Student: Which surface of the target does this antibody Fv cover?

Tutor: A mostly helical face of an MmcQ-like protein from Bacillales, mixing charged side chains with hydrophobic patches. All structures and binding effects here come from computation rather than measurement.

Student: The target sequence is: MVTTDDVRDLALSLSETEEHEHLGKLSFRVRNKIFAVIQPDGVSVAMKTTHDNREAYTSIAPEVFRVPDSFAKLSFMMVRIDRINQKEFGDLLIQAWKLVSPKKLVKAYSESCNR

The starting binder is: VH: QVQLVQSGAEVKKPGASVKVSCKASGYISKISSYNWMRQAPGQGLEWMGWILTLSGSTKYADKFQGRVTFTLDTSISTAYMELSRLRSDDTAVYYCARDEGGSYGLQYWGQGTLVTVSS VL: DVVMTQSPLSLPVTLGQPASISCRSSQSSPYPSSSSSLHWYLQKPGQSPQLLIYKVSNRASGVPDRFSGSGSGTDFTLKISRVEAEDVGVYYCMQERVFTSTFGQGTKLEIK

In silico complex, binder last:
Amino acid sequence: MVTTDDVRDLALSLSETEEHEHLGKLSFRVRNKIFAVIQPDGVSVAMKTTHDNREAYTSIAPEVFRVPDSFAKLSFMMVRIDRINQKEFGDLLIQAWKLVSPKKLVKAYSESCNR
Amino acid sequence: QVQLVQSGAEVKKPGASVKVSCKASGYISKISSYNWMRQAPGQGLEWMGWILTLSGSTKYADKFQGRVTFTLDTSISTAYMELSRLRSDDTAVYYCARDEGGSYGLQYWGQGTLVTVSS
Amino acid sequence: DVVMTQSPLSLPVTLGQPASISCRSSQSSPYPSSSSSLHWYLQKPGQSPQLLIYKVSNRASGVPDRFSGSGSGTDFTLKISRVEAEDVGVYYCMQERVFTSTFGQGTKLEIK
Repeated sequence: MVTTDDVRDLALSLSETEEHEHLGKLSFRVRNKIFAVIQPDGVSVAMKTTHDNREAYTSIAPEVFRVPDSFAKLSFMMVRIDRINQKEFGDLLIQAWKLVSPKKLVKAYSESCNR
Repeated sequence: QVQLVQSGAEVKKPGASVKVSCKASGYISKISSYNWMRQAPGQGLEWMGWILTLSGSTKYADKFQGRVTFTLDTSISTAYMELSRLRSDDTAVYYCARDEGGSYGLQYWGQGTLVTVSS
Repeated sequence: DVVMTQSPLSLPVTLGQPASISCRSSQSSPYPSSSSSLHWYLQKPGQSPQLLIYKVSNRASGVPDRFSGSGSGTDFTLKISRVEAEDVGVYYCMQERVFTSTFGQGTKLEIK
């Protein structure tokens, strides 16, 4: 189980991530591009993804991943953080961060992990 | 009942590669991981890394980065660990283990696979 | 690199007496859930490891209530209130973090 504190701490550990609060939502951005948004319910996070990946995830685990109608034209999915483990969530959050980050930043991250 | 059955023991020469399989049977969460550990004779457990069943993403312990590869064949519920450029100090029992889809520890363990590396 | 340090590494105990094993991480986790994702495993002679305690203090299925876990932050403890012959083996703590997991060195429990 992942908490909103875990989401915040992990997101802010990623390079150039900035935290913004607006209308009860807490967003995480790289150069003003949003990759994650903690929802007011404290158990849902909207996460940047690809259309292919969200189709796969919602098919495999619809109790964890869903696409609200309002997300139809967005590259985001809704994740229940109370129904996912730390490893899977961390992987998804890093993927979301990569999708909005400049190539140089992503390369630096990959080199620090892969060596 | 959940079972993890690993492939049989292997004897390898230095410089070779080994590929160990881990087949899962029974019900396990779709959002889970396979973890790989090893244990040299008379030594403690050493975490090698994991592969996520949802995404196929991998993490490797620094010590094994560049020599180990984890893969999945989801059609047969099987994970693989391949270790290359084997040395004599890679002689160990290799274990796979799975979580139940939460941060509840590694609930299911394979029986272990002895890999012996000798000239 | 996070190091998990167990003490003692060797623990001879008289049957029926209590035992205590310490596990300490070299760093605090910046992720609160990772701090609480500390598990204990028992490897009996000739067997695969088995989950004993998960998330600091929760006993796995079938584990006797003489086993208990406690701790927070960087310091964790496994206690056996009365050691029995079947408790012989090597005990490992493991901290599960978001990107990595780390085992302690192990504590060999023996009956003296």

How do we tell their residues apart?

Tutor: H: and L: mark the binder's heavy and light chains, and target residues have no prefix. Numbering is sequential along each chain. Each design is compared with the parent sequence, the best so far.

Student: What is your verdict on H:Leu54 to His, L:Arg97 to Asn and L:Val98 to Thr: help, hindrance or neither?

Tutor: A predicted hindrance. In the parent, H:Leu54 in CDR-H2 rests against Tyr57, Ile60, Phe65 and Glu88. In CDR-L3, L:Val98 meets Leu10 and Gln86, while L:Arg97 only grazes Gln86. The variant has no reliable pose, but polar replacements may suit those hydrophobic neighbours poorly.

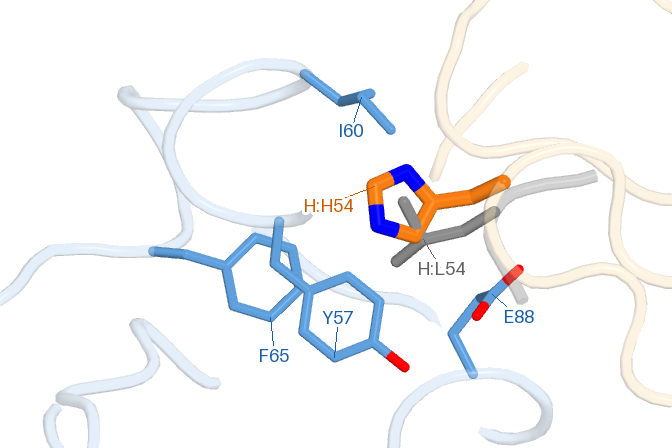
H:Leu54 to His, overlaid on the parent pose near Tyr57, Ile60 and Phe65, with the old side chain gray, the new orange and target residues blue. Only one of the repeated predictions is pictured each time, with dashes for its possible hydrogen bonds; some don't hold up in repeat predictions, and the text doesn't count them.

Student: Would H:Lys30 to Ile, H:Ser32 to His, L:Tyr31 to His and L:Ser33 to Gln make a stronger or weaker binder?

Tutor: Much weaker, as modelled. Both CDR-H1 residues are peripheral, but in CDR-L1, L:Tyr31 lies across Asp9, Leu10 and Ser13, hydrogen-bonding to the last, and L:Ser33 bonds to Asp6. A longer glutamine might spoil that fit, though the new contacts are uncertain.

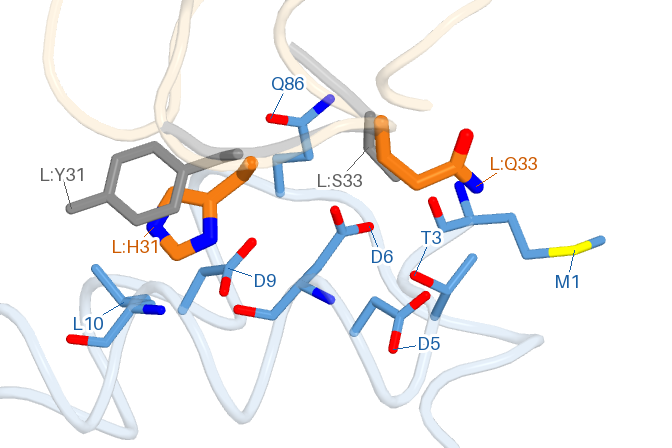
L:Tyr31 to His and L:Ser33 to Gln, overlaid on the parent pose near Asp6, Asp9 and Leu10.

Student: Rate H:Lys30 to Leu, H:Gly101 to Tyr, L:Tyr31 to Phe and L:Phe99 to Tyr: helps, hurts or neutral?

Tutor: Hurts badly, by prediction. L:Tyr31 loses its hydrogen-bonding hydroxyl, L:Phe99 gains one beside nonpolar Leu10 and Ile94, and CDR-H3 acquires a bulky ring near Asn85. Without a dependable pose, I cannot single out a cause.

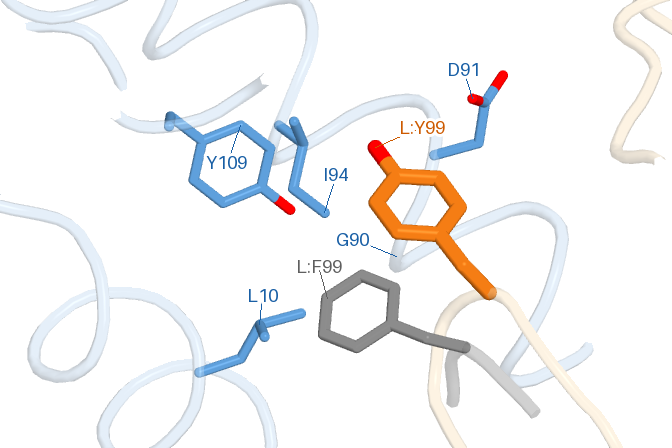
L:Phe99 to Tyr, with Leu10, Gly90, Asp91 and Ile94.

Student: My supervisor asks whether the H:Lys30 to Pro version is a better binder than the parent sequence.

Tutor: No, it is predicted to be poorer. The lysine merely brushes Ile60, so lost contact explains little. Proline may distort the CDR-H1 backbone, but the complex is too uncertain to show it.

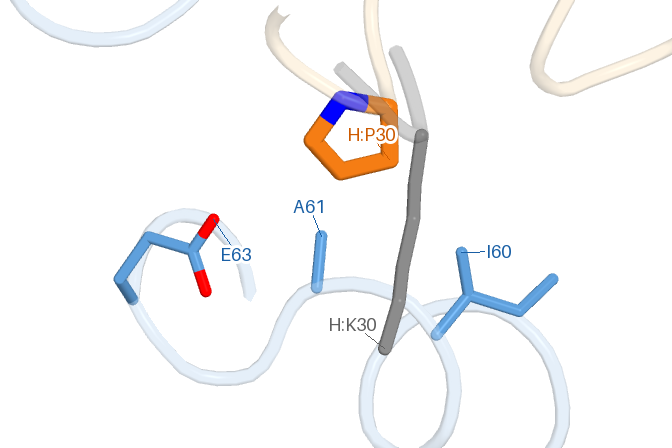
H:Lys30 to Pro, with Ile60, Ala61 and Glu63.

Student: Is the binder worse after H:Ser55 to Tyr?

Tutor: Yes, it is expected to bind far worse. This CDR-H2 serine hydrogen-bonds to Asp91, and replacing it alone leaves no convincing pose. Tyrosine carries its hydroxyl much farther out, so it probably overshoots the carboxylate or crowds the helix.

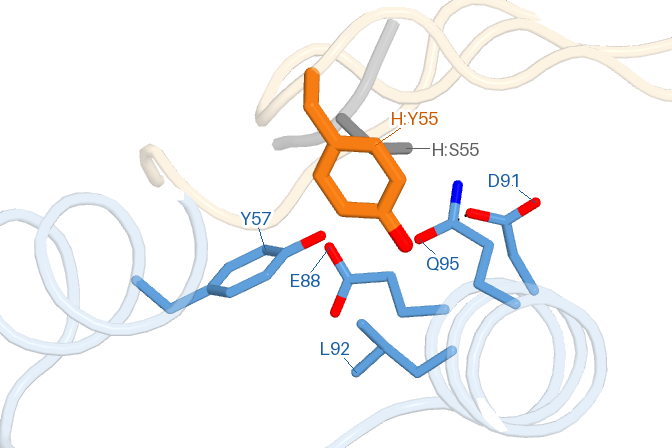
H:Ser55 to Tyr, with Tyr57, Asp91, Leu92 and Gln95.

Student: Your verdict on H:Asp99 to Met, L:Tyr31 to Ser and L:Ser33 to Asp?

Tutor: A hindrance to computed binding, so the starting sequence remains the parent. Methionine cannot keep the salt bridge from H:Asp99 to Lys87. CDR-L1 also loses a ring and gains a negative charge near Asp6. Any of these could matter, and the new arrangement is unresolved.

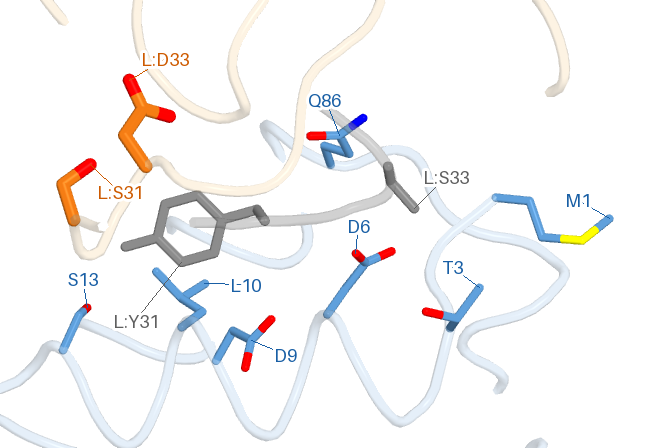
L:Tyr31 to Ser and L:Ser33 to Asp, overlaid on the parent pose near Asp6, Asp9, Leu10 and Ser13.

Student: With H:Tyr104 to Asp, would you call the binder stronger or weaker?

Tutor: Stronger in the prediction, and this becomes the parent sequence. Neither residue at this CDR-H3 position touches the target steadily, and L:Glu96 loses its packing against Lys87. The contacts do not explain the gain.

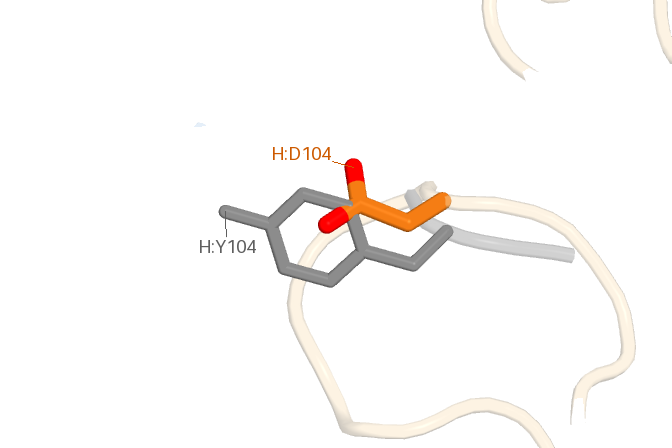
H:Tyr104 to Asp, with no target residue close enough to draw.

Student: How do you rate H:Gly101 to Leu, H:Ser103 to Tyr, L:Tyr31 to Lys and L:Pro32 to Arg?

Tutor: Neutral, as computed, so the parent stays. Where glycine and proline made only glancing contact, H:Leu101 packs against Arg83 and Ile84, and L:Arg32 forms a salt bridge with Asp9. However, L:Lys31 gives up the tyrosine's contacts with Asp9 and Leu10, and H:Tyr103 loses the serine's faint ones. Gains and losses may cancel.

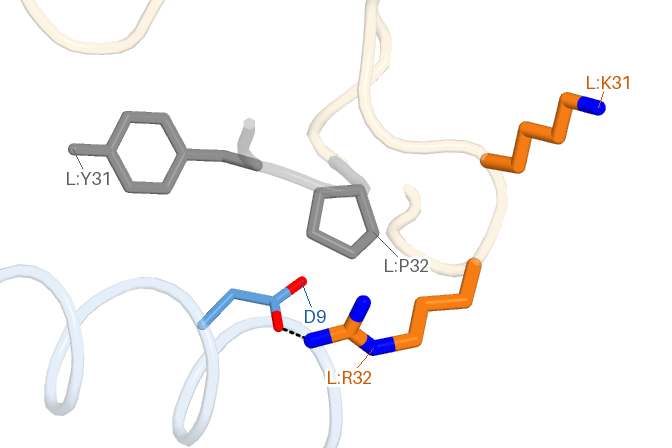
L:Tyr31 to Lys and L:Pro32 to Arg near Asp9, with the parent overlaid on the new pose.

Student: Is the design with H:Leu52 to Phe, H:Leu54 to Pro and L:Tyr31 to Arg better than the parent?

Tutor: No, its predicted binding is far poorer. H:Leu52 fits against Lys87, Glu88 and Asp91, and H:Leu54 covers the Tyr57 patch. A larger ring and a proline may disrupt CDR-H2, while CDR-L1 loses its aromatic contact. No trustworthy pose confirms this.

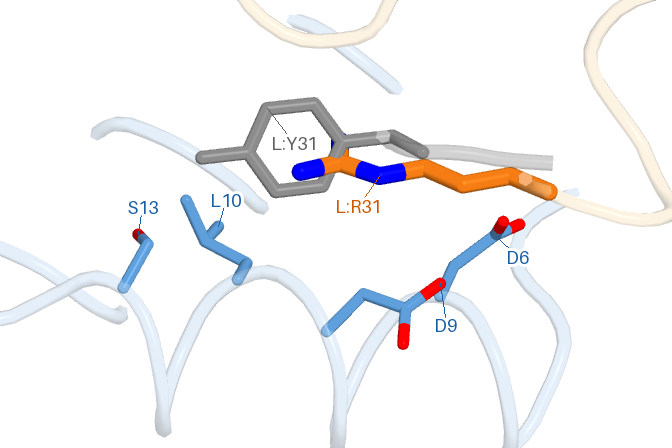
L:Tyr31 to Arg, with Asp6, Asp9, Leu10 and Ser13.

Student: Is binding worse after H:Ser32 to Ala, H:Gly101 to Ser and H:Gly102 to Leu?

Tutor: No, it is modelled as better, and all three carry forward. The glycines only skimmed Asn85. Now H:Ser101 makes a backbone-to-backbone hydrogen bond with it, and H:Leu102 leans on Arg83. H:Ala32 stays as marginal as the serine. Elsewhere H:Leu54 gains Leu92, while L:Tyr31 loses Asp9 and L:Ser34 its bond to Gln86. Closer engagement by CDR-H3 plausibly helps, though no mutation is isolated.

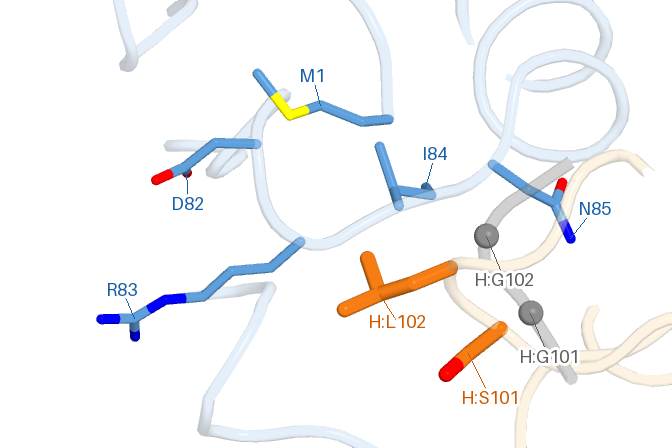
H:Gly102 to Leu and H:Gly101 to Ser, with Met1, Arg83, Ile84 and Asn85.

Student: Are H:Ser33 to Gly, H:Ser57 to His, H:Gln107 to Asp and L:Ser29 to Pro a help, a hindrance or neither?

Tutor: A predicted help, giving a new parent sequence. H:His57 keeps the serine's hydrogen bond to Asp91 and adds packing against Asp91 and Gln95. H:Gly33 grazes Glu88 instead of Lys87, and the other two positions have no steady contact before or after. Meanwhile H:Asp104 reaches Gln86 and the Met1 backbone, L:Tyr31 regains Asp9, and H:Ser101 loses its bond to Asn85.

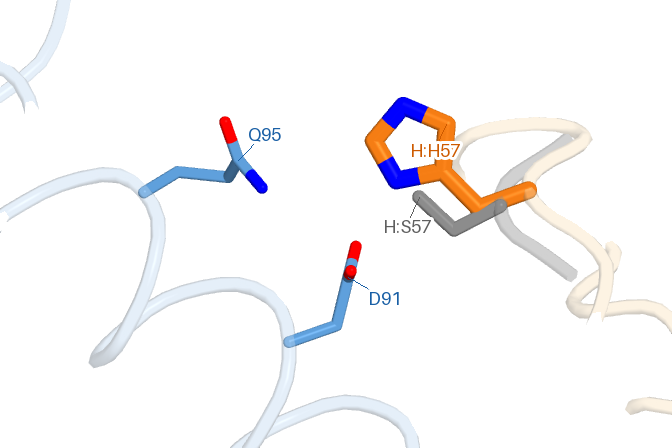
H:Ser57 to His, with Asp91 and Gln95.

Student: Would changing H:His57 to Ser make it stronger or weaker?

Tutor: Neither; expected binding is comparable, and histidine stays. Serine loses the packing but still bonds to Asp91. That packing therefore seems dispensable, and the previous gain probably owes more to the other three mutations, perhaps through loop shape.

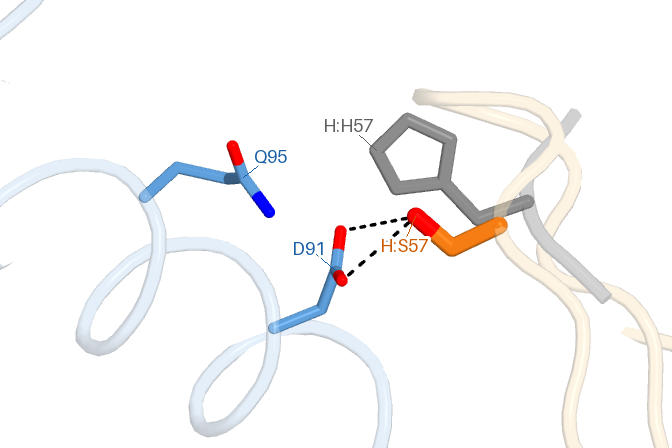
H:His57 to Ser, with Asp91 and Gln95.

Student: Rate H:Ile31 to Asp, H:Asn35 to Gln, H:Leu54 to Ala and H:Ser55 to Thr.

Tutor: That hurts predicted binding greatly. H:Ile31 now sits against Ile84, where a charge may be unwelcome, and alanine is probably too short for the Tyr57 patch. Threonine adds a branch beside Asp91, while H:Asn35 has only slight contact with Lys87 to lose. With no secure pose, the blame cannot be divided.

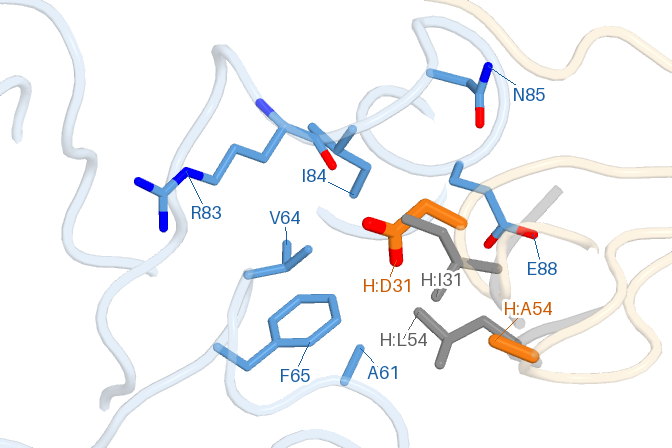
H:Leu54 to Ala and H:Ile31 to Asp, overlaid on the parent pose near Phe65, Ile84 and Glu88.

Student: Does the version with H:Ile31 to Tyr, H:Leu52 to Tyr and H:Lys59 to Tyr bind better than the parent?

Tutor: No, far more poorly in the model. H:Lys59 hardly reaches Cys113, but the other two are already packed against the target, so rings may overcrowd them. That would fit the design with phenylalanine at H:52, although both have other mutations and neither docks reliably.

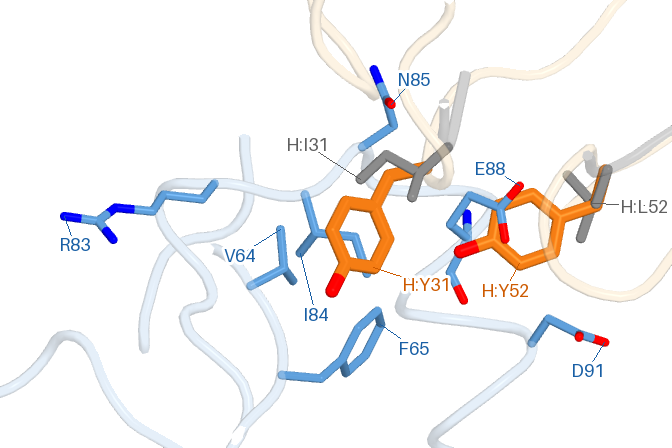
H:Ile31 to Tyr and H:Leu52 to Tyr, overlaid on the parent pose near Ile84, Glu88 and Asp91.

Student: Is it a worse binder after H:Gly33 to Arg?

Tutor: Yes, far worse by prediction. The glycine just touches Glu88, but an acidic neighbour does not guarantee a salt bridge. Arginine may lack room or be repelled by Lys87; its placement is uncertain.

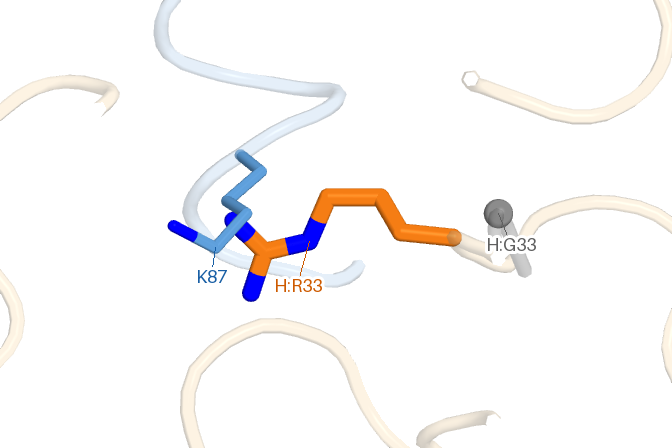
H:Gly33 to Arg, with Lys87.

Student: What is the verdict on H:Ile31 to Ser, H:Asp99 to Gly, H:Leu102 to Gly and L:Tyr31 to Phe?

Tutor: A large computed hindrance. H:Ser31 only brushes Ile84, H:Gly99 loses the aspartate's current hydrogen bond to Asn85, and H:Gly102 gives up a backbone bond to Met1 and packing against Met1, Arg83, Ile84 and Asn85. L:Phe31 keeps the tyrosine's contacts. Elsewhere, H:Leu54 loses Ile60 and L:Glu96 its salt bridge to Lys87. New hydrogen bonds from H:Thr53 to Glu88 and H:Ser101 to Met1 apparently cannot compensate.

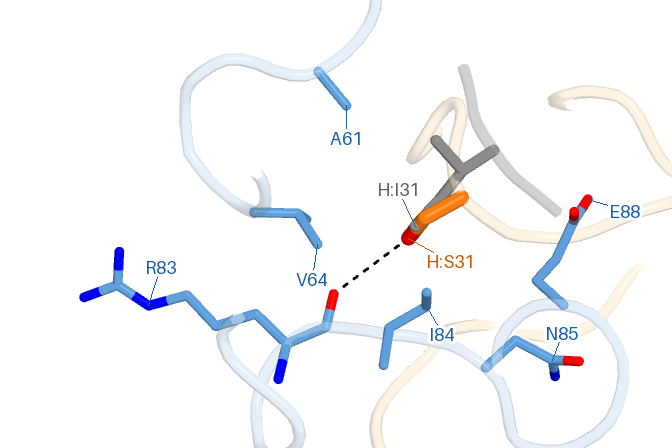
H:Ile31 to Ser, with Val64, Arg83, Ile84, Asn85 and Glu88.

Student: Which design is best overall?

Tutor: The one combining H:Ser32 to Ala, H:Ser33 to Gly, H:Ser57 to His, H:Gly101 to Ser, H:Gly102 to Leu, H:Tyr104 to Asp, H:Gln107 to Asp and L:Ser29 to Pro. It is predicted to bind far better than the start, with a confidently modelled interface.

Its sequence is: VH: QVQLVQSGAEVKKPGASVKVSCKASGYISKIAGYNWMRQAPGQGLEWMGWILTLSGHTKYADKFQGRVTFTLDTSISTAYMELSRLRSDDTAVYYCARDESLSDGLDYWGQGTLVTVSS VL: DVVMTQSPLSLPVTLGQPASISCRSSQSPPYPSSSSSLHWYLQKPGQSPQLLIYKVSNRASGVPDRFSGSGSGTDFTLKISRVEAEDVGVYYCMQERVFTSTFGQGTKLEIK

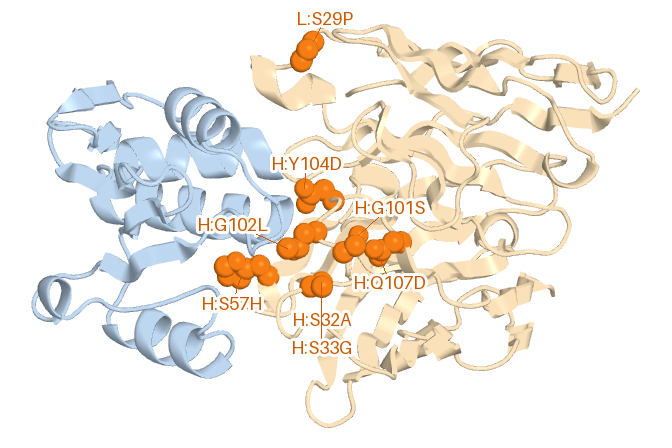
The final complex, with the target pale blue, the binder pale orange and side chains that differ from the start as orange spheres.

Student: So what does this target want from a binder?

Tutor: The predictions favor medium-sized aliphatic side chains: H:Leu54 on Tyr57, Ile60 and Phe65, H:Leu52 along Lys87, Glu88 and Asp91, and H:Ile31 and H:Leu102 around Ile84. Aromatic rings complete the packing, with H:Trp50 on Lys87, L:Phe99 on Ile94 and L:Tyr31 on Leu10, though that last contact seems replaceable alongside other mutations.

They also favor well-placed polar partners: H:Ser55 and either serine or histidine at H:57 for Asp91, L:Ser33 for Asp6 and Asp9, and the acidic L:Glu96, H:Asp99 and H:Asp104 for Lys87, Asn85 and Gln86 respectively.

Single mutations argue against tyrosine at H:55, arginine at H:33 and proline at H:30. Combined mutations suggest, less directly, avoiding aromatic, polar or very small replacements for the four aliphatic residues.